User: The target is a DUF4279 domain-containing protein from Alphaproteobacteria.

Target sequence: MVAPPETDREYAYFHALGSEDARAISGILGLEPDKVWNVGDTFEVQGRKHFRRSSKWRLDSGLTDQDPLTDHVEALLNKLERKKAALQSLQSAFLTEIVCVAFVYSSFAWQLRFDLQRRATSLGISFNFDFYPFGDLHEEMVALREQVTR

Starting minibinder: MRELQDELEFVFFEDLVEILRGLDSPENPFSPKERAVAEVAGEVLKELREEIEAAGGVEEVSLRDLAARTARKFVLDLASMKKKRAERAAQ

Folding the sequences together gives this model.
Amino acid sequence: MVAPPETDREYAYFHALGSEDARAISGILGLEPDKVWNVGDTFEVQGRKHFRRSSKWRLDSGLTDQDPLTDHVEALLNKLERKKAALQSLQSAFLTEIVCVAFVYSSFAWQLRFDLQRRATSLGISFNFDFYPFGDLHEEMVALREQVTR
Amino acid sequence: MRELQDELEFVFFEDLVEILRGLDSPENPFSPKERAVAEVAGEVLKELREEIEAAGGVEEVSLRDLAARTARKFVLDLASMKKKRAERAAQ
Repeated sequence: MVAPPETDREYAYFHALGSEDARAISGILGLEPDKVWNVGDTFEVQGRKHFRRSSKWRLDSGLTDQDPLTDHVEALLNKLERKKAALQSLQSAFLTEIVCVAFVYSSFAWQLRFDLQRRATSLGISFNFDFYPFGDLHEEMVALREQVTR
Repeated sequence: MRELQDELEFVFFEDLVEILRGLDSPENPFSPKERAVAEVAGEVLKELREEIEAAGGVEEVSLRDLAARTARKFVLDLASMKKKRAERAAQ
């Protein structure tokens, strides 16, 4: 059976990372998270038990990973725009970021619009870019190593 | 890959290092190319671990998240290489 071709994915989410109680952030921001955990909570990957080593409060954009990354960022900023004071109150204990994620199987070029940068800066929110290029560059490196080690 | 991508989201750095090593299994071992990439990954992740150990407070938390993303990139990259190799062999 042949698996379908991989498609590009892109999305963004907001998170607050720290070592304190992330569940309290919901009340501070007046928002419900899409995911939340504290240091020491358990989870499983491939049937193995692991423990959270940090506390995290995550808010998704509400869009799909087939919607443009810029739209995800704008949707998150819209959700957070009236929360400046609340964000400021938690930023001493938590790193607040919008995380932009892309999984791409060809060339990827993206620009963070200046107006979005300005809005995030006003809220004290950092950007983090988590891009996964699986395209020709990596295969070329593998092929080069094969040629060299023959 | 979409399922593995989702499964690895928010997995801690130390756990991702273990998962990376587990990709080289007796049932489906790394090829020589994959092992060479994994050795480079191991050196990078060792340096990140040392930075985490030197940090504290909020900086430690941020470095752990960065390290986890770096490790996740290596896991996904190696899994993709293995998948493509298996697909070529089936042709």

The structures and binding changes are all computed predictions, with no measurement to confirm them.

What does D6->T do in the binder?

Model: D6, in helix 1, forms a salt bridge with the target's R9. Threonine is predicted to destabilize the complex greatly. No reliable pose emerges, but a neutral side chain probably cannot replace that charge pair.

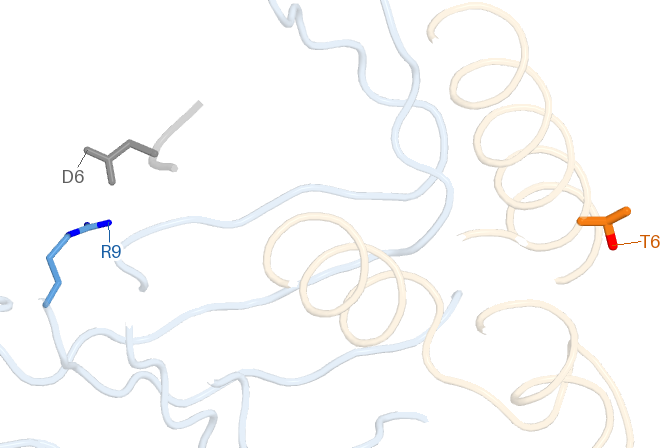
D6->T overlaid on the parent's pose near target R9, with the old side chain gray, the new one orange and target residues blue. Only one of the repeated predictions is pictured each time, with dashes for its possible hydrogen bonds; the text follows the consensus of the predictions, so the two can differ.

User: What about R2->G?

Model: R2 pairs with the target's D65 and lies against its R9, despite the like charge. Predicted affinity falls sharply with glycine, and the binder's placement becomes uncertain. Glycine removes the salt bridge and may also loosen helix 1.

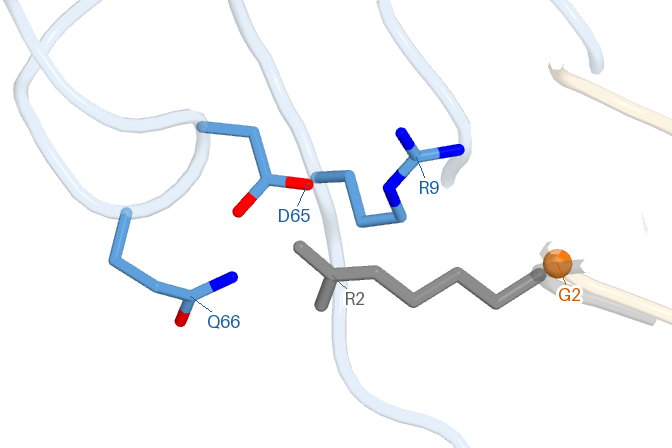
R2->G with target R9, D65 and Q66.

User: How does Q5->H/D15->N fare?

Model: Q5 hydrogen-bonds to the target's R9 and Y105 and touches its F103, while D15 hydrogen-bonds to target H50 and pairs with R53. The design is predicted to be strongly deleterious and has no dependable pose. Lost charge or altered hydrogen bonding could be responsible, so neither mutation can be singled out.

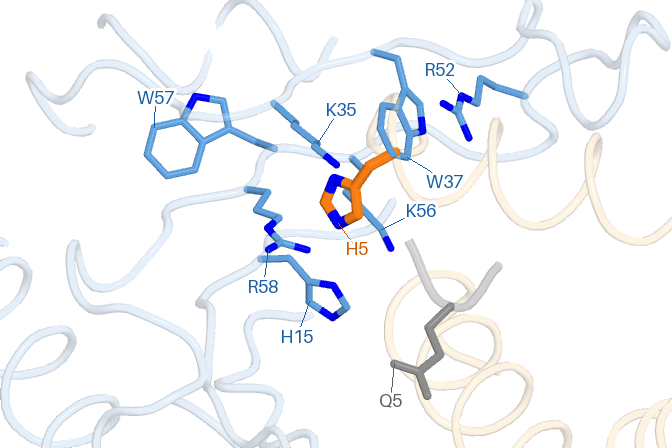
Q5->H overlaid on the parent's pose, with target residues including K35, W37, R52 and R58.

User: And V58->R, in helix 4?

Model: V58 only grazes the target's A93. Arginine is predicted to diminish binding. The binder cannot be placed with confidence, and so slight an original contact does not explain the loss.

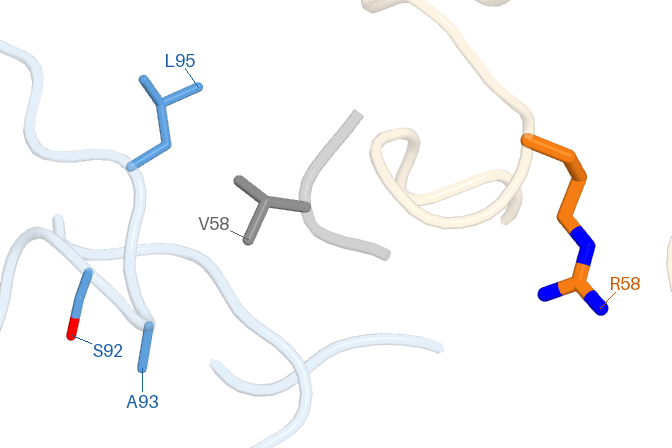
V58->R overlaid on the parent's pose near target S92, A93 and L95.

User: What happens with R69->E/R88->K?

Model: R69 rests against the target's V99, N128 and D130, hydrogen-bonding to N128, and R88 pairs with target E139. Predicted affinity falls steeply, leaving no clear binding mode. Glutamate may repel the target's D130, though this design does not separate the two mutations.

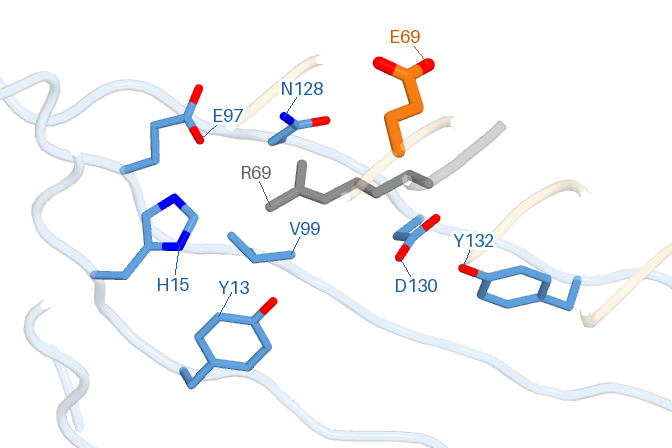
R69->E overlaid on the parent's pose near target V99, N128 and D130.

User: What is the effect of E7->F?

Model: E7 lies against the target's V45 and Q46 and hydrogen-bonds to the Q46 backbone. The mutation is predicted to diminish binding severely. There is no trustworthy pose, but phenylalanine cannot make that bond and may fit poorly against this target loop.

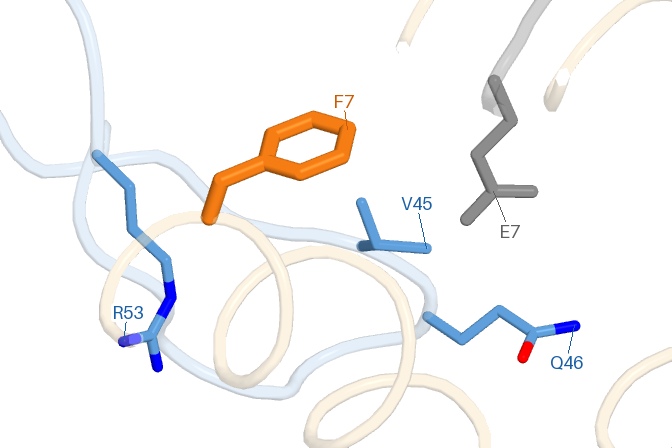
E7->F overlaid on the parent's pose near target V45, Q46 and R53.

User: And F12->Y?

Model: F12, in the loop after helix 1, contacts the target's F51, R52 and R53. Tyrosine is predicted to be highly deleterious, so the starting binder remains the parent sequence. Without a settled pose, the contacts do not show why an added hydroxyl costs so much.

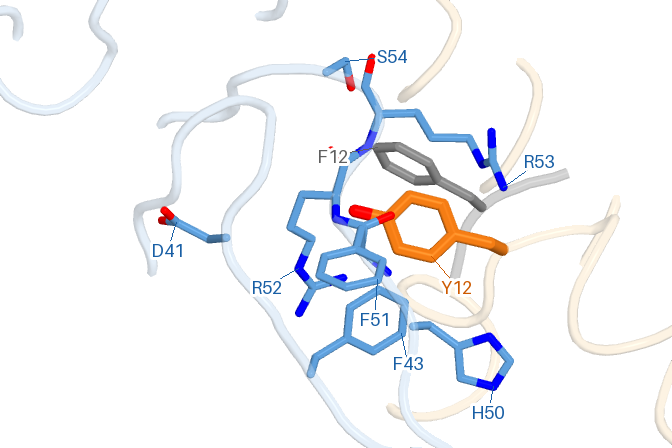
F12->Y overlaid on the parent's pose near target F51, R52 and R53.

User: How about F12->E/S62->R?

Model: F12 sits along that same target strand and loop, and S62, in helix 4, just brushes the target's L95. Together the mutations are predicted to stabilize the complex greatly, and this design becomes the parent sequence.

E12 contacts the target's F43, R52 and R53 and hydrogen-bonds to the R53 backbone. R62 and V58 both rest on target L95. The binder's R69 shifts its hydrogen bond from target N128 to Y13, while the binder's D65 takes up N128. An acid plausibly suits the two target arginines, and the long R62 side chain may improve packing, but the gain belongs to the pair.

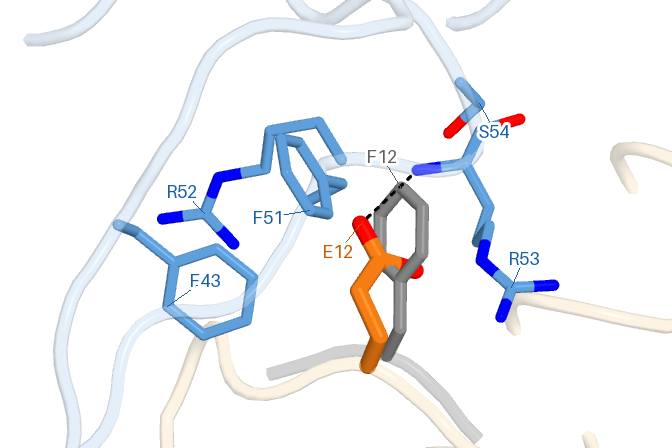
F12->E with target F43, R52 and R53.

User: What does V58->W do on this parent?

Model: V58 now touches the target's L95. Tryptophan is predicted to be neutral and is not kept. It also reaches the target's G18, S92, A93 and F94, but the binder's V11 and I19 lose contact with target F43 and V45, respectively. The gains and losses may cancel.

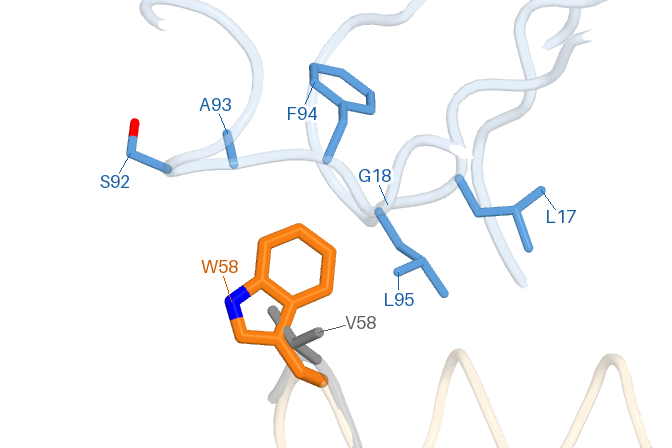
V58->W with target G18, S92, A93, F94 and L95.

User: And Q5->W?

Model: Q5 still bonds to the target's R9 and Y105, beside F103. Predicted affinity is essentially unchanged, so glutamine stays. Tryptophan hydrogen-bonds to target Y11 and lies against F103 and Y132, while the binder's E7, V11 and I19 give up contacts around target F43 and V45. Aromatic packing seems to compensate for what is lost.

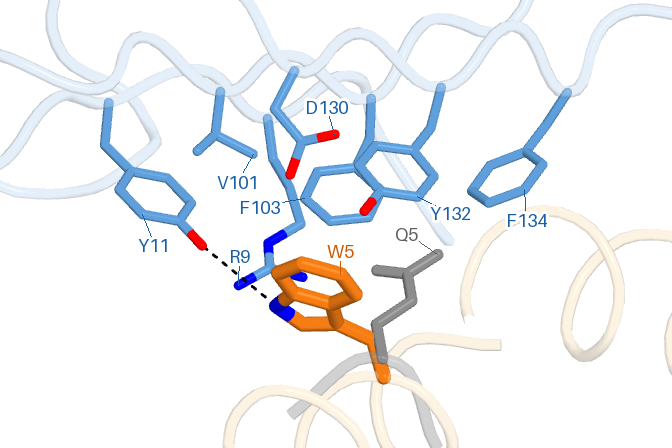
Q5->W with target R9, Y11, F103 and Y132.

User: What comes of R69->I/R72->V?

Model: Both arginines form salt bridges with the target's D130, and they hydrogen-bond to its Y13 and Y132, respectively. The design is predicted to destabilize the complex severely and yields no convincing pose. This part of the target's sheet probably needs long, positive partners, although the cost of each mutation is unresolved.

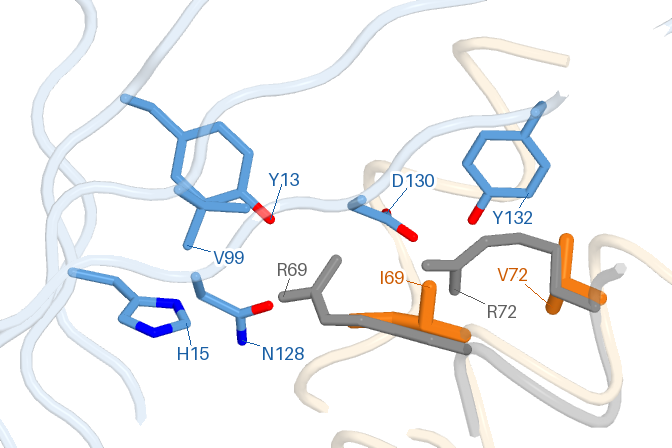
R69->I/R72->V overlaid on the parent's pose near target Y13, D130 and Y132.

User: How does D15->E compare with the parent?

Model: D15, in helix 2, touches and hydrogen-bonds to the target's H50. Predicted affinity rises with glutamate, which joins the parent sequence. E15 keeps the H50 bond, reaches target F43 and forms a salt bridge with R53. The extra methylene likely gives the acid better reach, outweighing contacts lost by the binder's E7, V11 and D65.

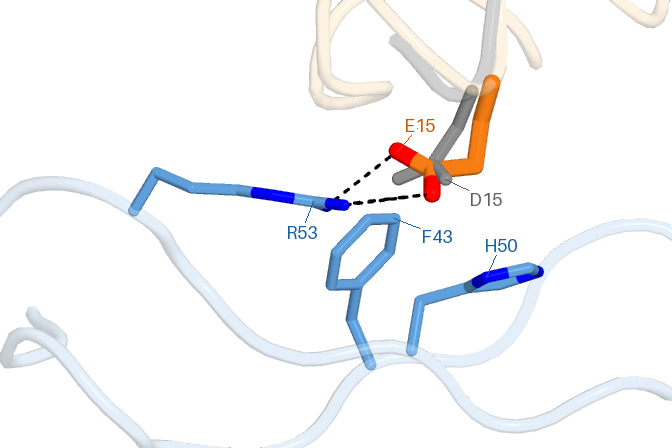
D15->E with target F43, H50 and R53.

User: What about R88->N?

Model: R88, near the end of helix 4, pairs with the target's E139. The mutation is predicted to be neutral and is not carried forward. Asparagine makes no lasting target contact, so the bridge appears dispensable. That suggests, without proving, that R69->E was the costly half of R69->E/R88->K.

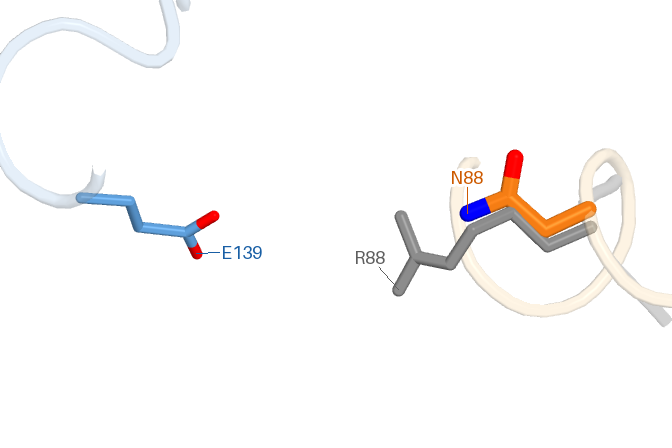
R88->N with target E139.

User: And S80->Y?

Model: S80, in helix 4, hardly reaches the target's F134. Tyrosine is predicted to boost binding and enters the parent sequence. Its ring settles against the target's Y105, F134 and G135. The binder's M1 also gains contact with F134, while its K84 loses a hydrogen bond to that residue's backbone. The ring probably covers aromatic surface that serine leaves exposed.

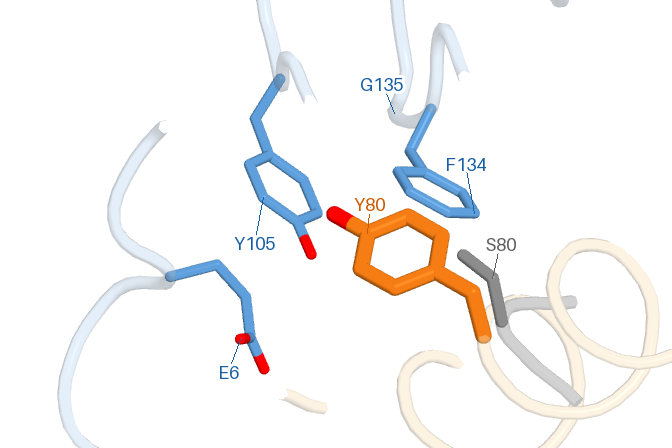
S80->Y with target Y105, F134 and G135.

User: What does E12->I do?

Model: In this parent, E12 contacts the target's F43, R52 and R53 and forms a salt bridge with R52. Isoleucine is predicted to be strongly deleterious, with no reliable pose, so glutamate stays. Because the binder still has R62, the loss suggests that E12 matters in its own right, likely by offering a charge that isoleucine, phenylalanine and tyrosine all lack.

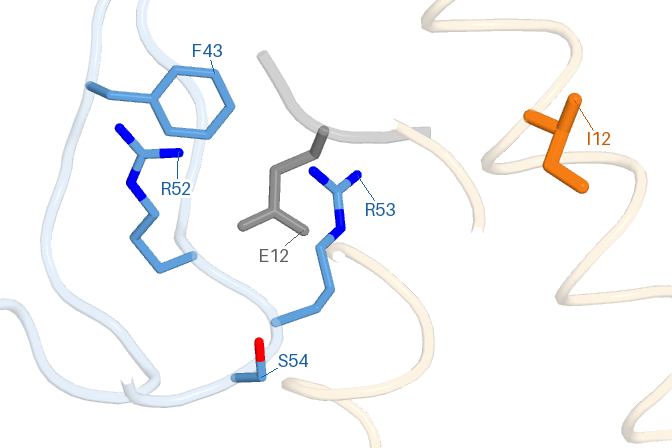
E12->I overlaid on the parent's pose near target F43, R52 and R53.

User: Which design ranks highest overall?

Model: It is the one carrying F12->E/D15->E/S62->R/S80->Y. Its predicted affinity is far above that of the starting binder, and its interface is modelled with confidence.

Its sequence is: MRELQDELEFVEFEELVEILRGLDSPENPFSPKERAVAEVAGEVLKELREEIEAAGGVEEVRLRDLAARTARKFVLDLAYMKKKRAERAAQ

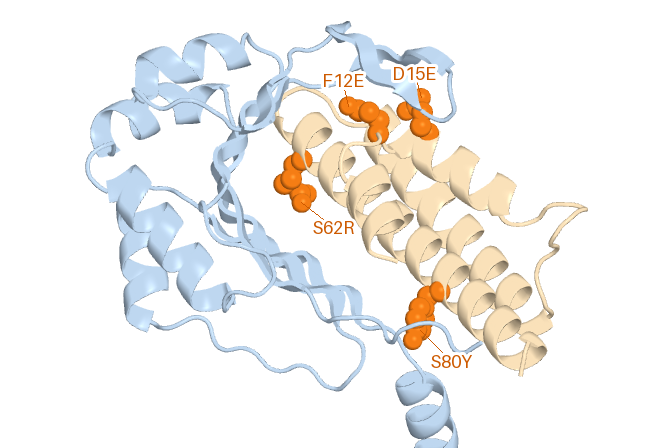
The whole final complex, with the target pale blue, the binder pale orange and side chains that differ from the start as orange spheres.

User: What does this target want from a binder?

Model: The predictions favor glutamates at binder positions 12 and 15, facing the target's R52 and R53 and long enough to lie against its F43. In helix 1, they favor keeping D6 for target R9 and R2 for target D65. E7 is also preferred to phenylalanine, at least in the starting binder. The binder's E9 pairs with target R58 and its F10 rests on target W37, though no design tests either.

Along helix 4, they favor arginines at 69 and 72 around the target's D130, and tyrosine at 80 against its Y105 and F134. R62 contacts target L95, but its separate contribution is unknown.

They disfavor hydrophobic or aromatic residues at binder position 12, removing the charged side chains at 2 or 6, and replacing the 69 and 72 pair with nonpolar ones. Tryptophan at 5 or 58 and asparagine at 88 are tolerated without predicted benefit, whereas arginine at 58 is predicted to diminish binding.